# Designing an antibody against a DUF3319 domain-containing protein

The target is a DUF3319 domain-containing protein, possibly just one domain of it. Its site combines a helical face with neighbouring strands and loops.

Target sequence: MAAATYRGFTLKTAGNSTDVWQVQIKNHTLSGSMPAVKKSIDWFCDTANIIDPKEFGSLGNKKETEGSPVQEDFHGYTLKNDNGNPNEWYCFFNGKLIKGGKLAMQKHIEAYLIAKQKAEQQQKK

Starting antibody Fv: VH: QVQLVQSGAEVKKPGASVKVSCKASGYTFTDSLINWVRQAPGQGLEWMGEIQTAVDLTYYDEKFQGRVTMTRDTSISTAYMELSRLRSDDTAVYYCARTDLLDETSIDYWGQGTTVTVSS VL: DIQMTQSPSFLSASVGDRVTITCRASQSIGNLLAWYQQKPEKAPKRLIYKASNLDSGVPSRFSGSGSGTEFTLTISSLQPEDFATYYCQQGLQPPLTFGQGTKLEIK

A model of the two together, with the target as the first chain:
Amino acid sequence: MAAATYRGFTLKTAGNSTDVWQVQIKNHTLSGSMPAVKKSIDWFCDTANIIDPKEFGSLGNKKETEGSPVQEDFHGYTLKNDNGNPNEWYCFFNGKLIKGGKLAMQKHIEAYLIAKQKAEQQQKK
Amino acid sequence: QVQLVQSGAEVKKPGASVKVSCKASGYTFTDSLINWVRQAPGQGLEWMGEIQTAVDLTYYDEKFQGRVTMTRDTSISTAYMELSRLRSDDTAVYYCARTDLLDETSIDYWGQGTTVTVSS
Amino acid sequence: DIQMTQSPSFLSASVGDRVTITCRASQSIGNLLAWYQQKPEKAPKRLIYKASNLDSGVPSRFSGSGSGTEFTLTISSLQPEDFATYYCQQGLQPPLTFGQGTKLEIK
């Protein structure tokens, strides 16, 4: 059984497998690849929400490369891309994980912000 | 008043495809997501996926990945769901359902439903 | 996927009774839970969003509570028109998942 520590959490291999890792967060046991489990830990640290490592899909199966992951702040939202594939951007957006192309995600965020501004203006009247 | 009006009932053979439409009115269509949820006879609710109407951003349940396509036409405020390679266990009522962009955590309005019957 | 488990699956009660339906999530969902009412041959209707907020036009006898993994829907004084099936739904992450339903019948 191998063990590791990441951001204050203890990760352990499941049984005899070196490819399946587990972590306990509050009352939940999360399982997946090491990169996917780390992403779930990051989401919990950043948002206080738990997301299953399998929800990252192919994003969670990629090892970190020698090059830096790309991230971009857009109106207070952090958009990330671990592998440079233009269709594999992801963002924790208002309690949801969204995935896809960066331009589509930016347009989604803009539409939300416009709707939010309209709602705030109506409340002030 | 927000309304979602769906196309009529469909009867299909196994292996065919069905495309259900959902016309929205009473609000700004691009301020929403459209969910598709189905209900087999006597069964509970099953979420199929969603489309953000302002952009071409979709998210499908894994169970339907590869068989479902969700699209929209903003010029006529209409969303579409197409399900291919139909099987008898796809017999269900299919609902379109609105989520407000300001609160994407639940569904505030539902269409009347479209019955799709798949029989040999 | 986050599993949502309702109890009971079936409930028989009289007009005027206080009714409680429980929903449990397989992991914490914060307060991101909604309740729906569905009458036979009709689309569902949202009653409660974000665990405890009553939707517009919903009678005040309906209330919701809970957070994390345990949630309840309460009808304080059951009326004949409350005969329906009730569903909970988590809104934390796709796929959005529903409880299996609670069918409420009037004695």
């Amino acid at each position: 059984m191998a063990a590791a520590t990441y951001r204050g959490f203890t990760l352990k291999t499941a049984g005899n497998s070196t490819d399946v890792w587990q972590v306990q967060i509050k009352n939940h046991t999360l399982s997946g690849s090491m990169p996917a489990v780390k992403k779930s830990i990051d989401w919990f640290c950043d948002t206080a929400n738990i997301i299953d490592p399998k929800e990252f899909g192919s994003l969670g199966n990629k090892k970190e490369t020698e090059g830096s992951p790309v991230q971009e702040d857009f109106h207070g939202y952090t958009l990330k891309n671990d592998n440079g594939n233009p269709n594999e951007w992801y963002c924790f957006f208002n309690g949801k994980l969204i995935k896809g192309g960066k331009l589509a995600m930016q347009k989604h965020i803009e539409a939300y912000l416009i709707a939010k501004q309209k709602a705030e203006q109506q409340q002030k009247k | 008043q927000v309304q979602l009006v769906q196309s009529g009932a469909e009867v299909k053979k196994p292996g065919a495809s069905v495309k259900v439409s959902c016309k929205a009115s009473g609000y700004t269509f691009t301020d929403s997501l459209i969910n598709w949820v189905r209900q087999a006879p006597g069964q509970g609710l099953e979420w199929m996926g969603e489309i953000q109407t302002a952009v071409d951003l979709t998210y499908y349940d894994e169970k339907f990945q590869g068989r479902v396509t969700m699209t929209r036409d903003t010029s006529i405020s209409t969303a579409y769901m197409e399900l291919s390679r139909l099987r008898s266990d796809d017999t269900a009522v299919y609902y379109c359902a609105r989520t407000d962009l300001l609160d994407e955590t639940s569904i505030d309005y539902w269409g009347q439903g479209t019955t799709v019957t798949v029989s040999s | 996927d986050i599993q949502m488990t309702q109890s009971p699956s079936f409930l028989s009660a009289s007009v005027g009774d206080r009714v409680t339906i429980t929903c449990r999530a397989s992991q914490s969902i914060g307060n991101l839970l909604a309740w729906y009412q569905q009458k036979p041959e009709k689309a569902p209707k949202r009653l409660i969003y974000k665990a405890s907020n009553l939707d517009s036009g919903v009678p005040s006898r309906f209330s919701g509570s809970g957070s994390g993994t345990e949630f309840t829907l309460t009808i304080s004084s059951l009326q004949p028109e409350d005969f329906a099936t009730y569903y909970c739904q988590q809104g934390l992450q796709p796929p959005l998942t529903f409880g299996q339903g609670t069918k409420l019948e009037i004695k």

The structures and effects described come from prediction, not measurement, and real binding may differ. Numbering is sequential along each chain, and antibody residues are marked heavy-chain or light-chain.

## Leucine in place of heavy-chain Gln52, phenylalanine in place of heavy-chain Leu101

The starting design has no reliable placement, so neither original residue has known contacts. What does added hydrophobicity do?

Predicted binding is reduced. The placement stays uncertain, leaving no contacts to explain why, and the start remains the running best.

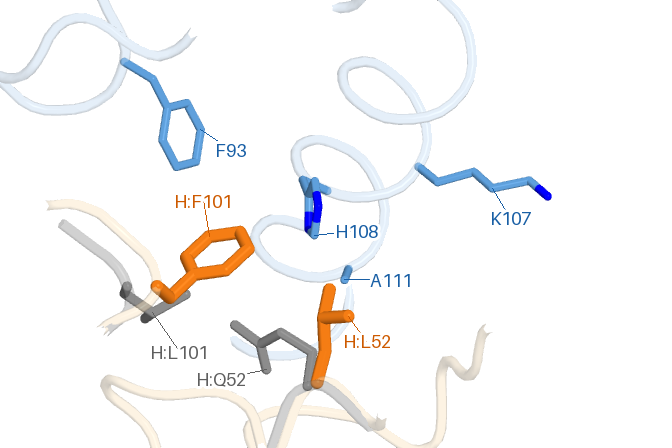
Heavy-chain Leu52 and Phe101 with target Phe93 and His108, showing old side chains in gray, new in orange and the target in blue. Only one of the repeated predictions is pictured each time, with dashes for its possible hydrogen bonds; some don't hold up in repeat predictions, and the text doesn't count them.

## Phenylalanine in place of light-chain Leu92, asparagine in place of light-chain Pro94

These CDR-L3 residues also lack defined partners. How does changing both fare?

The modelled interaction gets much stronger, making this the running best. Light-chain Phe92 rests against target Glu55 and Leu97, with a backbone-to-backbone hydrogen bond to the latter, while light-chain Asn94 grazes target Lys96. Removing proline may free the loop to pair with the strand, though neither mutation is isolated.

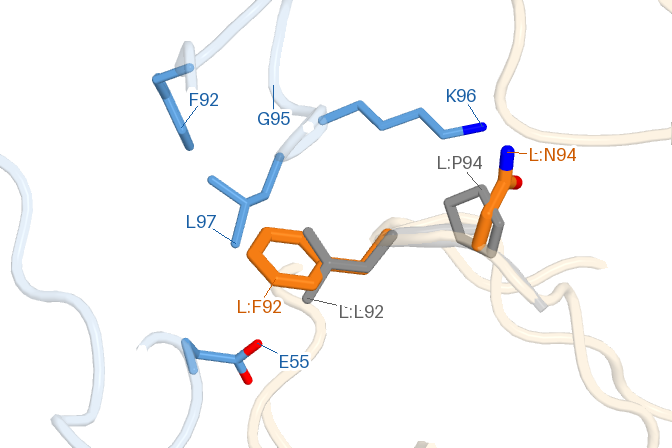
Light-chain Phe92 and Asn94 with target Glu55, Lys96 and Leu97.

## Isoleucine in place of both heavy-chain Leu101 and light-chain Phe92

The leucine contacts target Ala111 and Ala115, the phenylalanine target Glu55 and Leu97. Can isoleucine do both jobs?

The pair is predicted to be very damaging, and the antibody loses its defined position. Branching next to the backbone may disturb either loop.

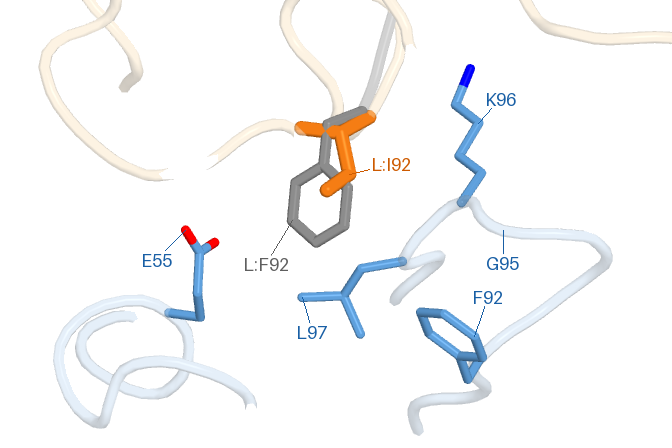
Light-chain Ile92 overlaid on the earlier pose, with target Glu55 and Leu97.

## Leucine in place of both light-chain Phe92 and Gln93

The phenylalanine pairs with target Leu97, while the glutamine brushes target Glu55, Lys96, Leu97 and Lys99. Do leucines suit these surroundings?

Predicted binding is greatly reduced, with no dependable placement. Losing a polar group among charged neighbours may contribute.

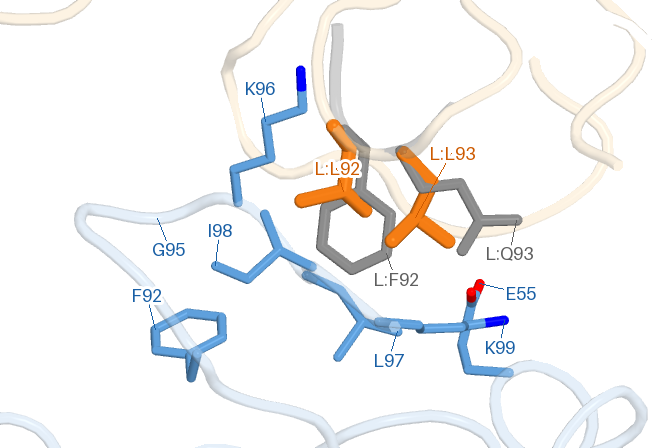
Light-chain Leu92 and Leu93 overlaid on the earlier pose, with target Glu55 and Leu97.

## Serine in place of heavy-chain Gln52, tryptophan in place of heavy-chain Leu102

The glutamine meets target His108, and the leucine target Tyr112, Ala115 and Lys116. What if one shrinks and the other grows?

The modelled interaction gets much weaker and its geometry uncertain. Serine may fall short of the helix, or tryptophan may crowd it.

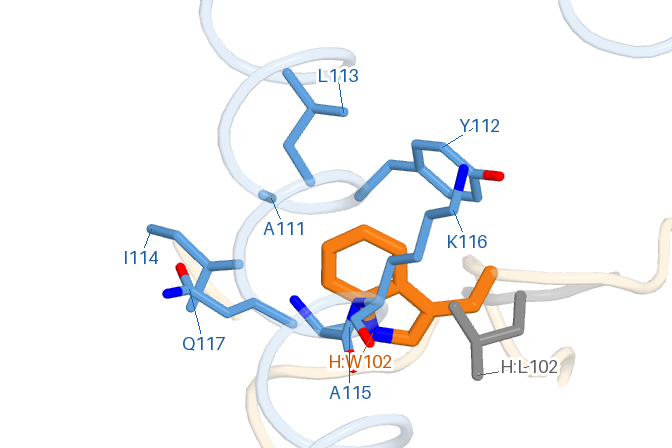
Heavy-chain Trp102 overlaid on the earlier pose, with target Tyr112, Ala115 and Lys116.

## Aspartate in place of heavy-chain Val55, arginine in place of light-chain Gln93

The valine touches target Lys107, and the glutamine lies near target Glu55. What do complementary charges bring?

They are predicted to be very damaging, leaving no clear arrangement. Stripping water from aspartate may be costly, or arginine may fit poorly.

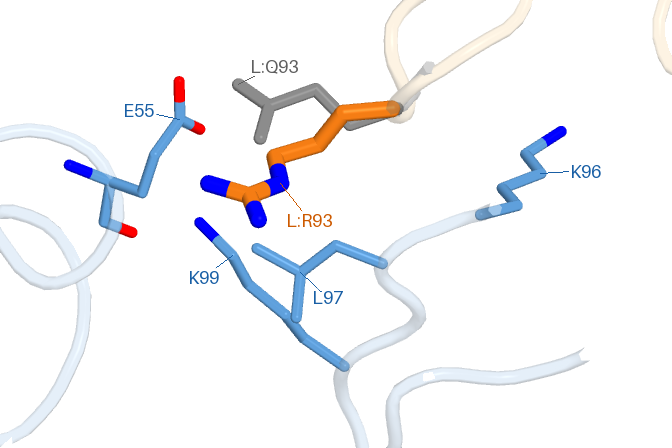
Light-chain Arg93 overlaid on the earlier pose, with target Glu55 and Lys99.

## Asparagine in place of light-chain Gly30, threonine in place of light-chain Leu32

The glycine has no consistent partner, and the leucine skims target Gly95 and Lys96. How does a more polar CDR-L1 fare?

Predicted binding is improved, and both mutations join the running best. Light-chain Asn30 reaches target Asn49, light-chain Thr32 grazes target Gly95, and light-chain Asn94 gains a hydrogen bond to target Lys96. The added polar contacts plausibly explain the gain.

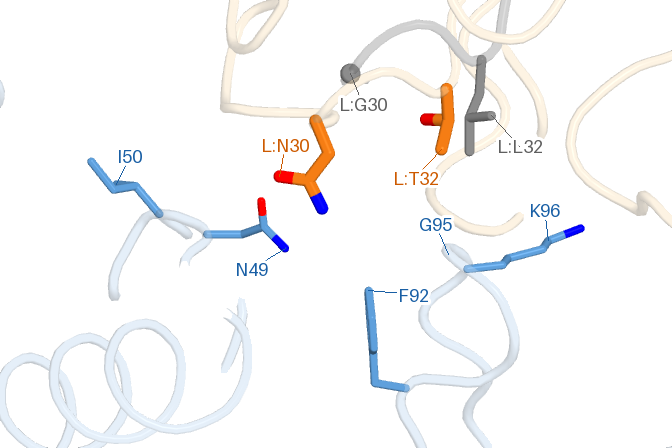
Light-chain Asn30 and Thr32 with target Asn49, Gly95 and Lys96.

## Leucine in place of heavy-chain Gln52, isoleucine in place of heavy-chain Leu101 and Glu104, alanine in place of light-chain Thr32

The glutamate hydrogen-bonds to target His108 and, through its backbone, target Lys96. The glutamine and leucine contact the helix, and the threonine skims target Gly95. Can nonpolar replacements serve?

The modelled interaction gets far weaker, with no settled placement. Losing the bond to the histidine is one possible cause among four mutations.

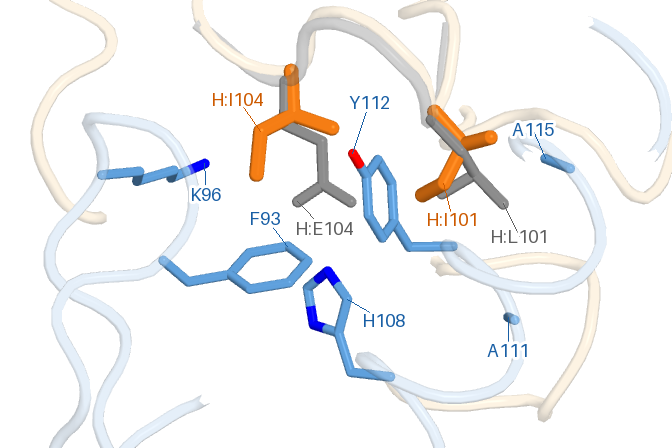
Heavy-chain Ile101 and Ile104 overlaid on the earlier pose, with target Lys96, His108 and Ala111.

## Tyrosine in place of heavy-chain Gln52; lysine, aspartate and asparagine in place of light-chain Gln27, Gly91 and Gln93

In order, the old residues contact target His108, brush the region around target Asp52, graze target Lys96 and hydrogen-bond to target Glu55. What follows from replacing them together?

Predicted binding is sharply reduced, and the complex becomes ill-defined. Asparagine may be too short for that bond, or the glycine position too cramped for aspartate.

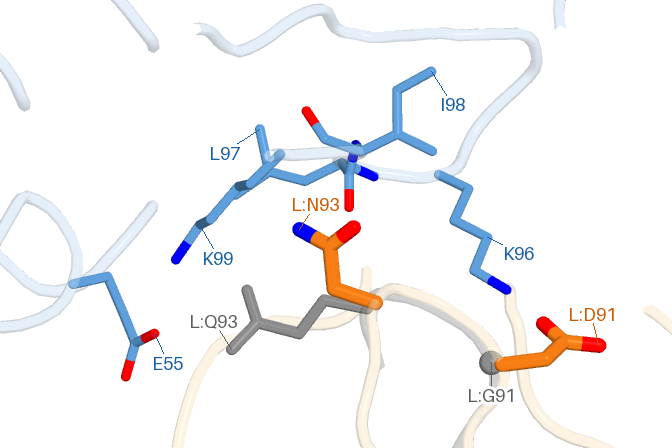
Light-chain Asp91 and Asn93 overlaid on the earlier pose, with target Glu55 and Lys96.

## Asparagine in place of heavy-chain Gln52; glycine, leucine and leucine in place of light-chain Asn30, Thr32 and Phe92

The first three residues touch target His108, Asn49 and, lightly, Gly95, while the phenylalanine meets target Phe92 and Leu97. How does a shorter amide fare alongside three reversions?

The combination is predicted to be very damaging. The antibody shifts, and these positions keep faint contacts at most. Heavy-chain Asp31 leaves target Ala115, and light-chain Gln93 loses its bond to target Glu55, suggesting that both chains loosen.

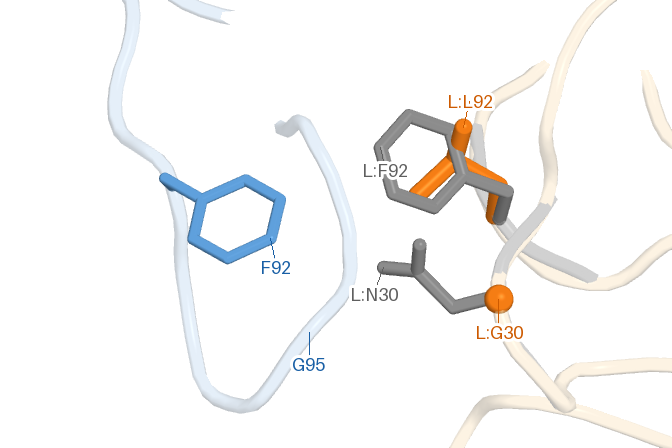
Light-chain Gly30 and Leu92 with target Phe92 and Gly95.

## Isoleucine in place of heavy-chain Leu101, tyrosine in place of light-chain Asn94

The leucine covers target Ala111 and Ala115, and the asparagine hydrogen-bonds to target Lys96. How do these positions respond?

Predicted binding is essentially unchanged, so the running best stays. Isoleucine contacts target Ala111 and Tyr112, and tyrosine leans on target Lys96. Heavy-chain Leu57 and Tyr59 gain contacts with target His108, perhaps offsetting those lost by heavy-chain Asp31 and Glu104.

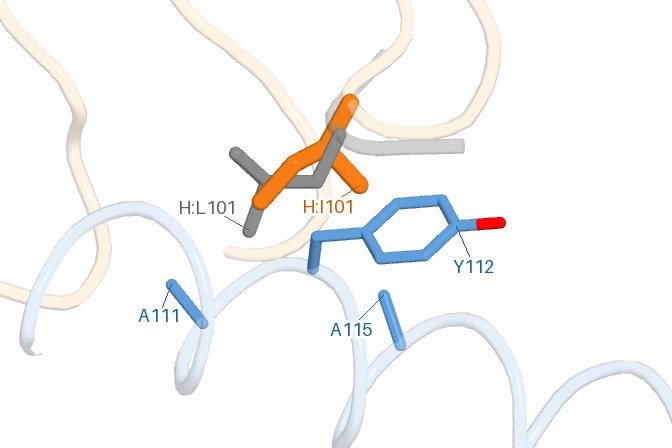
Heavy-chain Ile101 with target Ala111, Tyr112 and Ala115.

## Phenylalanine in place of heavy-chain Leu57, tyrosine in place of light-chain Gly91

The leucine sits against target Ala104, and the glycine just reaches target Lys96. What do two aromatic rings do?

The modelled interaction gets much weaker, with no trustworthy placement. Either ring may need more room than is available.

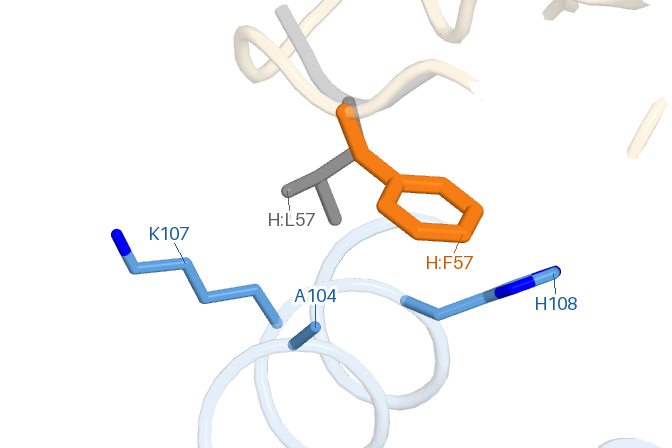
Heavy-chain Phe57 overlaid on the earlier pose, with target Ala104, Lys107 and His108.

## Phenylalanine and leucine in place of heavy-chain Leu33 and Gln52; leucine and lysine in place of light-chain Phe92 and Gln93

Heavy-chain Leu33 has no steady partner, while heavy-chain Gln52 contacts target His108. The light-chain pair engages target Phe92, Leu97 and Glu55. What comes of changing both patches?

The set is predicted to be advantageous and becomes the running best. Heavy-chain Phe33 and Leu52 both press on target His108, the leucine also reaches target Ala111, and heavy-chain Leu101 gains target Tyr112. Light-chain Leu92 keeps the backbone bond to target Leu97, so that bond needs no ring. Light-chain Lys93 forms a salt bridge with target Glu55, despite nearby target Lys99.

Fuller packing and charge pairing probably help, but the credit cannot be divided. Both new leucines also appear in weaker variants, so context seems to matter.

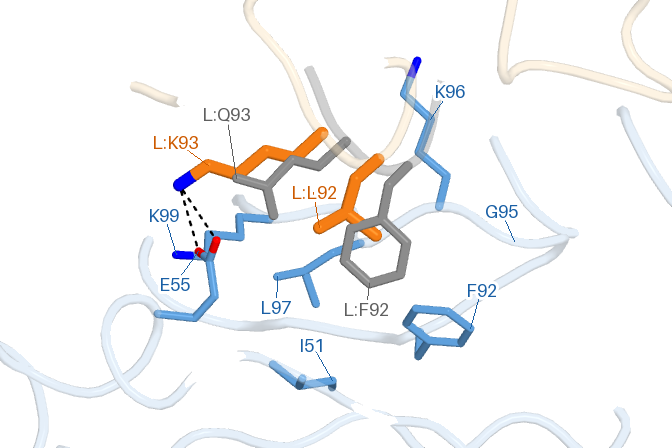
Light-chain Leu92 and Lys93 with target Glu55, Leu97 and Lys99.

## Valine in place of heavy-chain Ala54, tyrosine in place of light-chain Gly91

These small residues lightly touch target Ala111 and Lys96, respectively. What does enlarging them do?

Predicted binding is greatly reduced, and the placement becomes unreliable. Every variant replacing this glycine fares badly, suggesting limited space, although each carries other mutations.

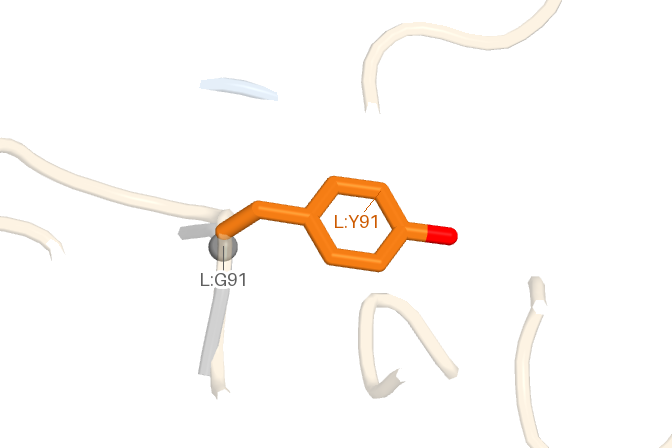
Light-chain Tyr91 overlaid on the earlier pose.

## Isoleucine in place of both heavy-chain Leu102 and light-chain Lys93

The leucine contacts target Tyr112, Ala115 and Lys116, and its backbone bonds to target Asn94. The lysine pairs with target Glu55. Can isoleucine substitute?

The modelled interaction gets far weaker, and the antibody moves. Heavy-chain Ile102 keeps only target Ala115 and Lys116. Light-chain Ile93 touches target Ile51, Glu55 and Leu97 but cannot form a salt bridge. The lost bonds likely outweigh the new packing.

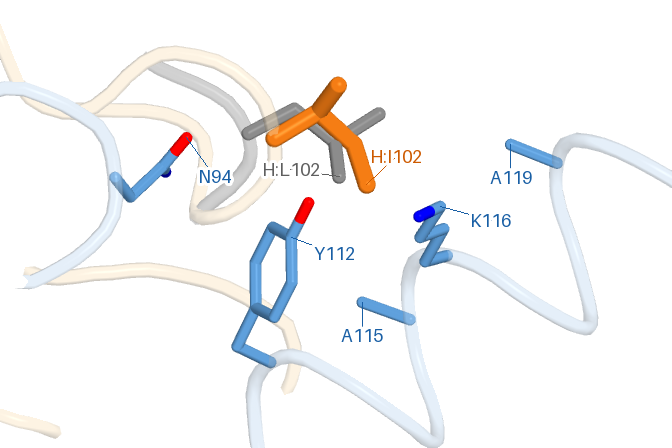
Heavy-chain Ile102 with target Asn94, Tyr112, Ala115 and Lys116.

## Glutamate in place of heavy-chain Thr28, tyrosine in place of heavy-chain Ala54

The threonine grazes target Lys118, and the alanine target Ala111. Can longer side chains build on these contacts?

The mutations are predicted to be very damaging, leaving no well-defined complex. Tyrosine may crowd the helix, but no contacts confirm this.

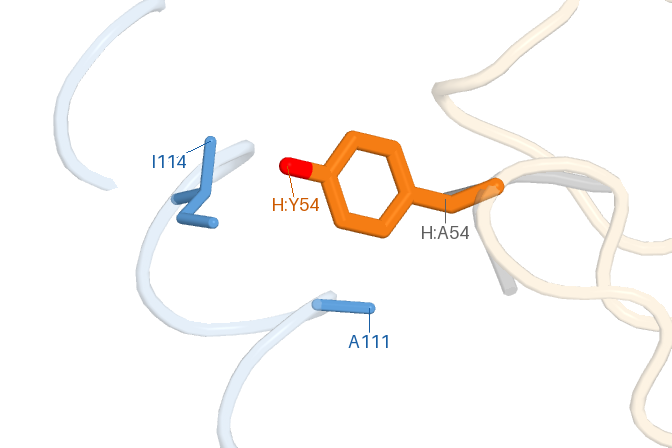
Heavy-chain Tyr54 overlaid on the earlier pose, with target Ala111 and Ile114.

## What this target wants from a binder

The overall best carries heavy-chain Phe33 and Leu52 with light-chain Asn30, Thr32, Lys93 and Asn94. Its predicted binding is greatly improved over the start, with moderate confidence in the interface.

Final sequence: VH: QVQLVQSGAEVKKPGASVKVSCKASGYTFTDSFINWVRQAPGQGLEWMGEILTAVDLTYYDEKFQGRVTMTRDTSISTAYMELSRLRSDDTAVYYCARTDLLDETSIDYWGQGTTVTVSS VL: DIQMTQSPSFLSASVGDRVTITCRASQSINNTLAWYQQKPEKAPKRLIYKASNLDSGVPSRFSGSGSGTEFTLTISSLQPEDFATYYCQQGLKNPLTFGQGTKLEIK

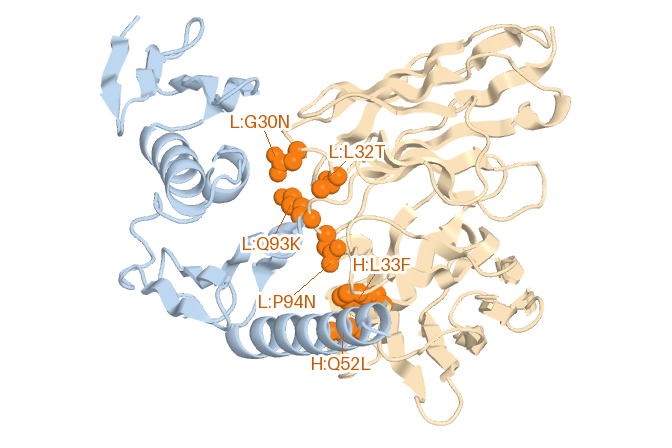
The final complex, with the target pale blue, the antibody pale orange and side chains differing from the start as orange spheres.

Along the target helix from Ala104 to Lys116, the predictions favor hydrophobic packing by heavy-chain Phe33, Leu52, Leu57, Leu101 and Leu102. Acidic residues support this patch: heavy-chain Glu104 bonds to target His108, and heavy-chain Asp31 pairs with target Lys118.

On the light chain, they favor a backbone bond from position 92 to target Leu97, lysine at 93 facing target Glu55, and asparagine at 94 for target Lys96, where tyrosine also appears tolerated. Polar light-chain Ser26, Gln27, Ser28 and Asn30 add hydrogen bonds along target Ile50 to Glu55.

They disfavor enlarging light-chain Gly91 or heavy-chain Ala54, replacing heavy-chain Leu102, and making light-chain position 93 nonpolar, though each warning rests on combined mutations.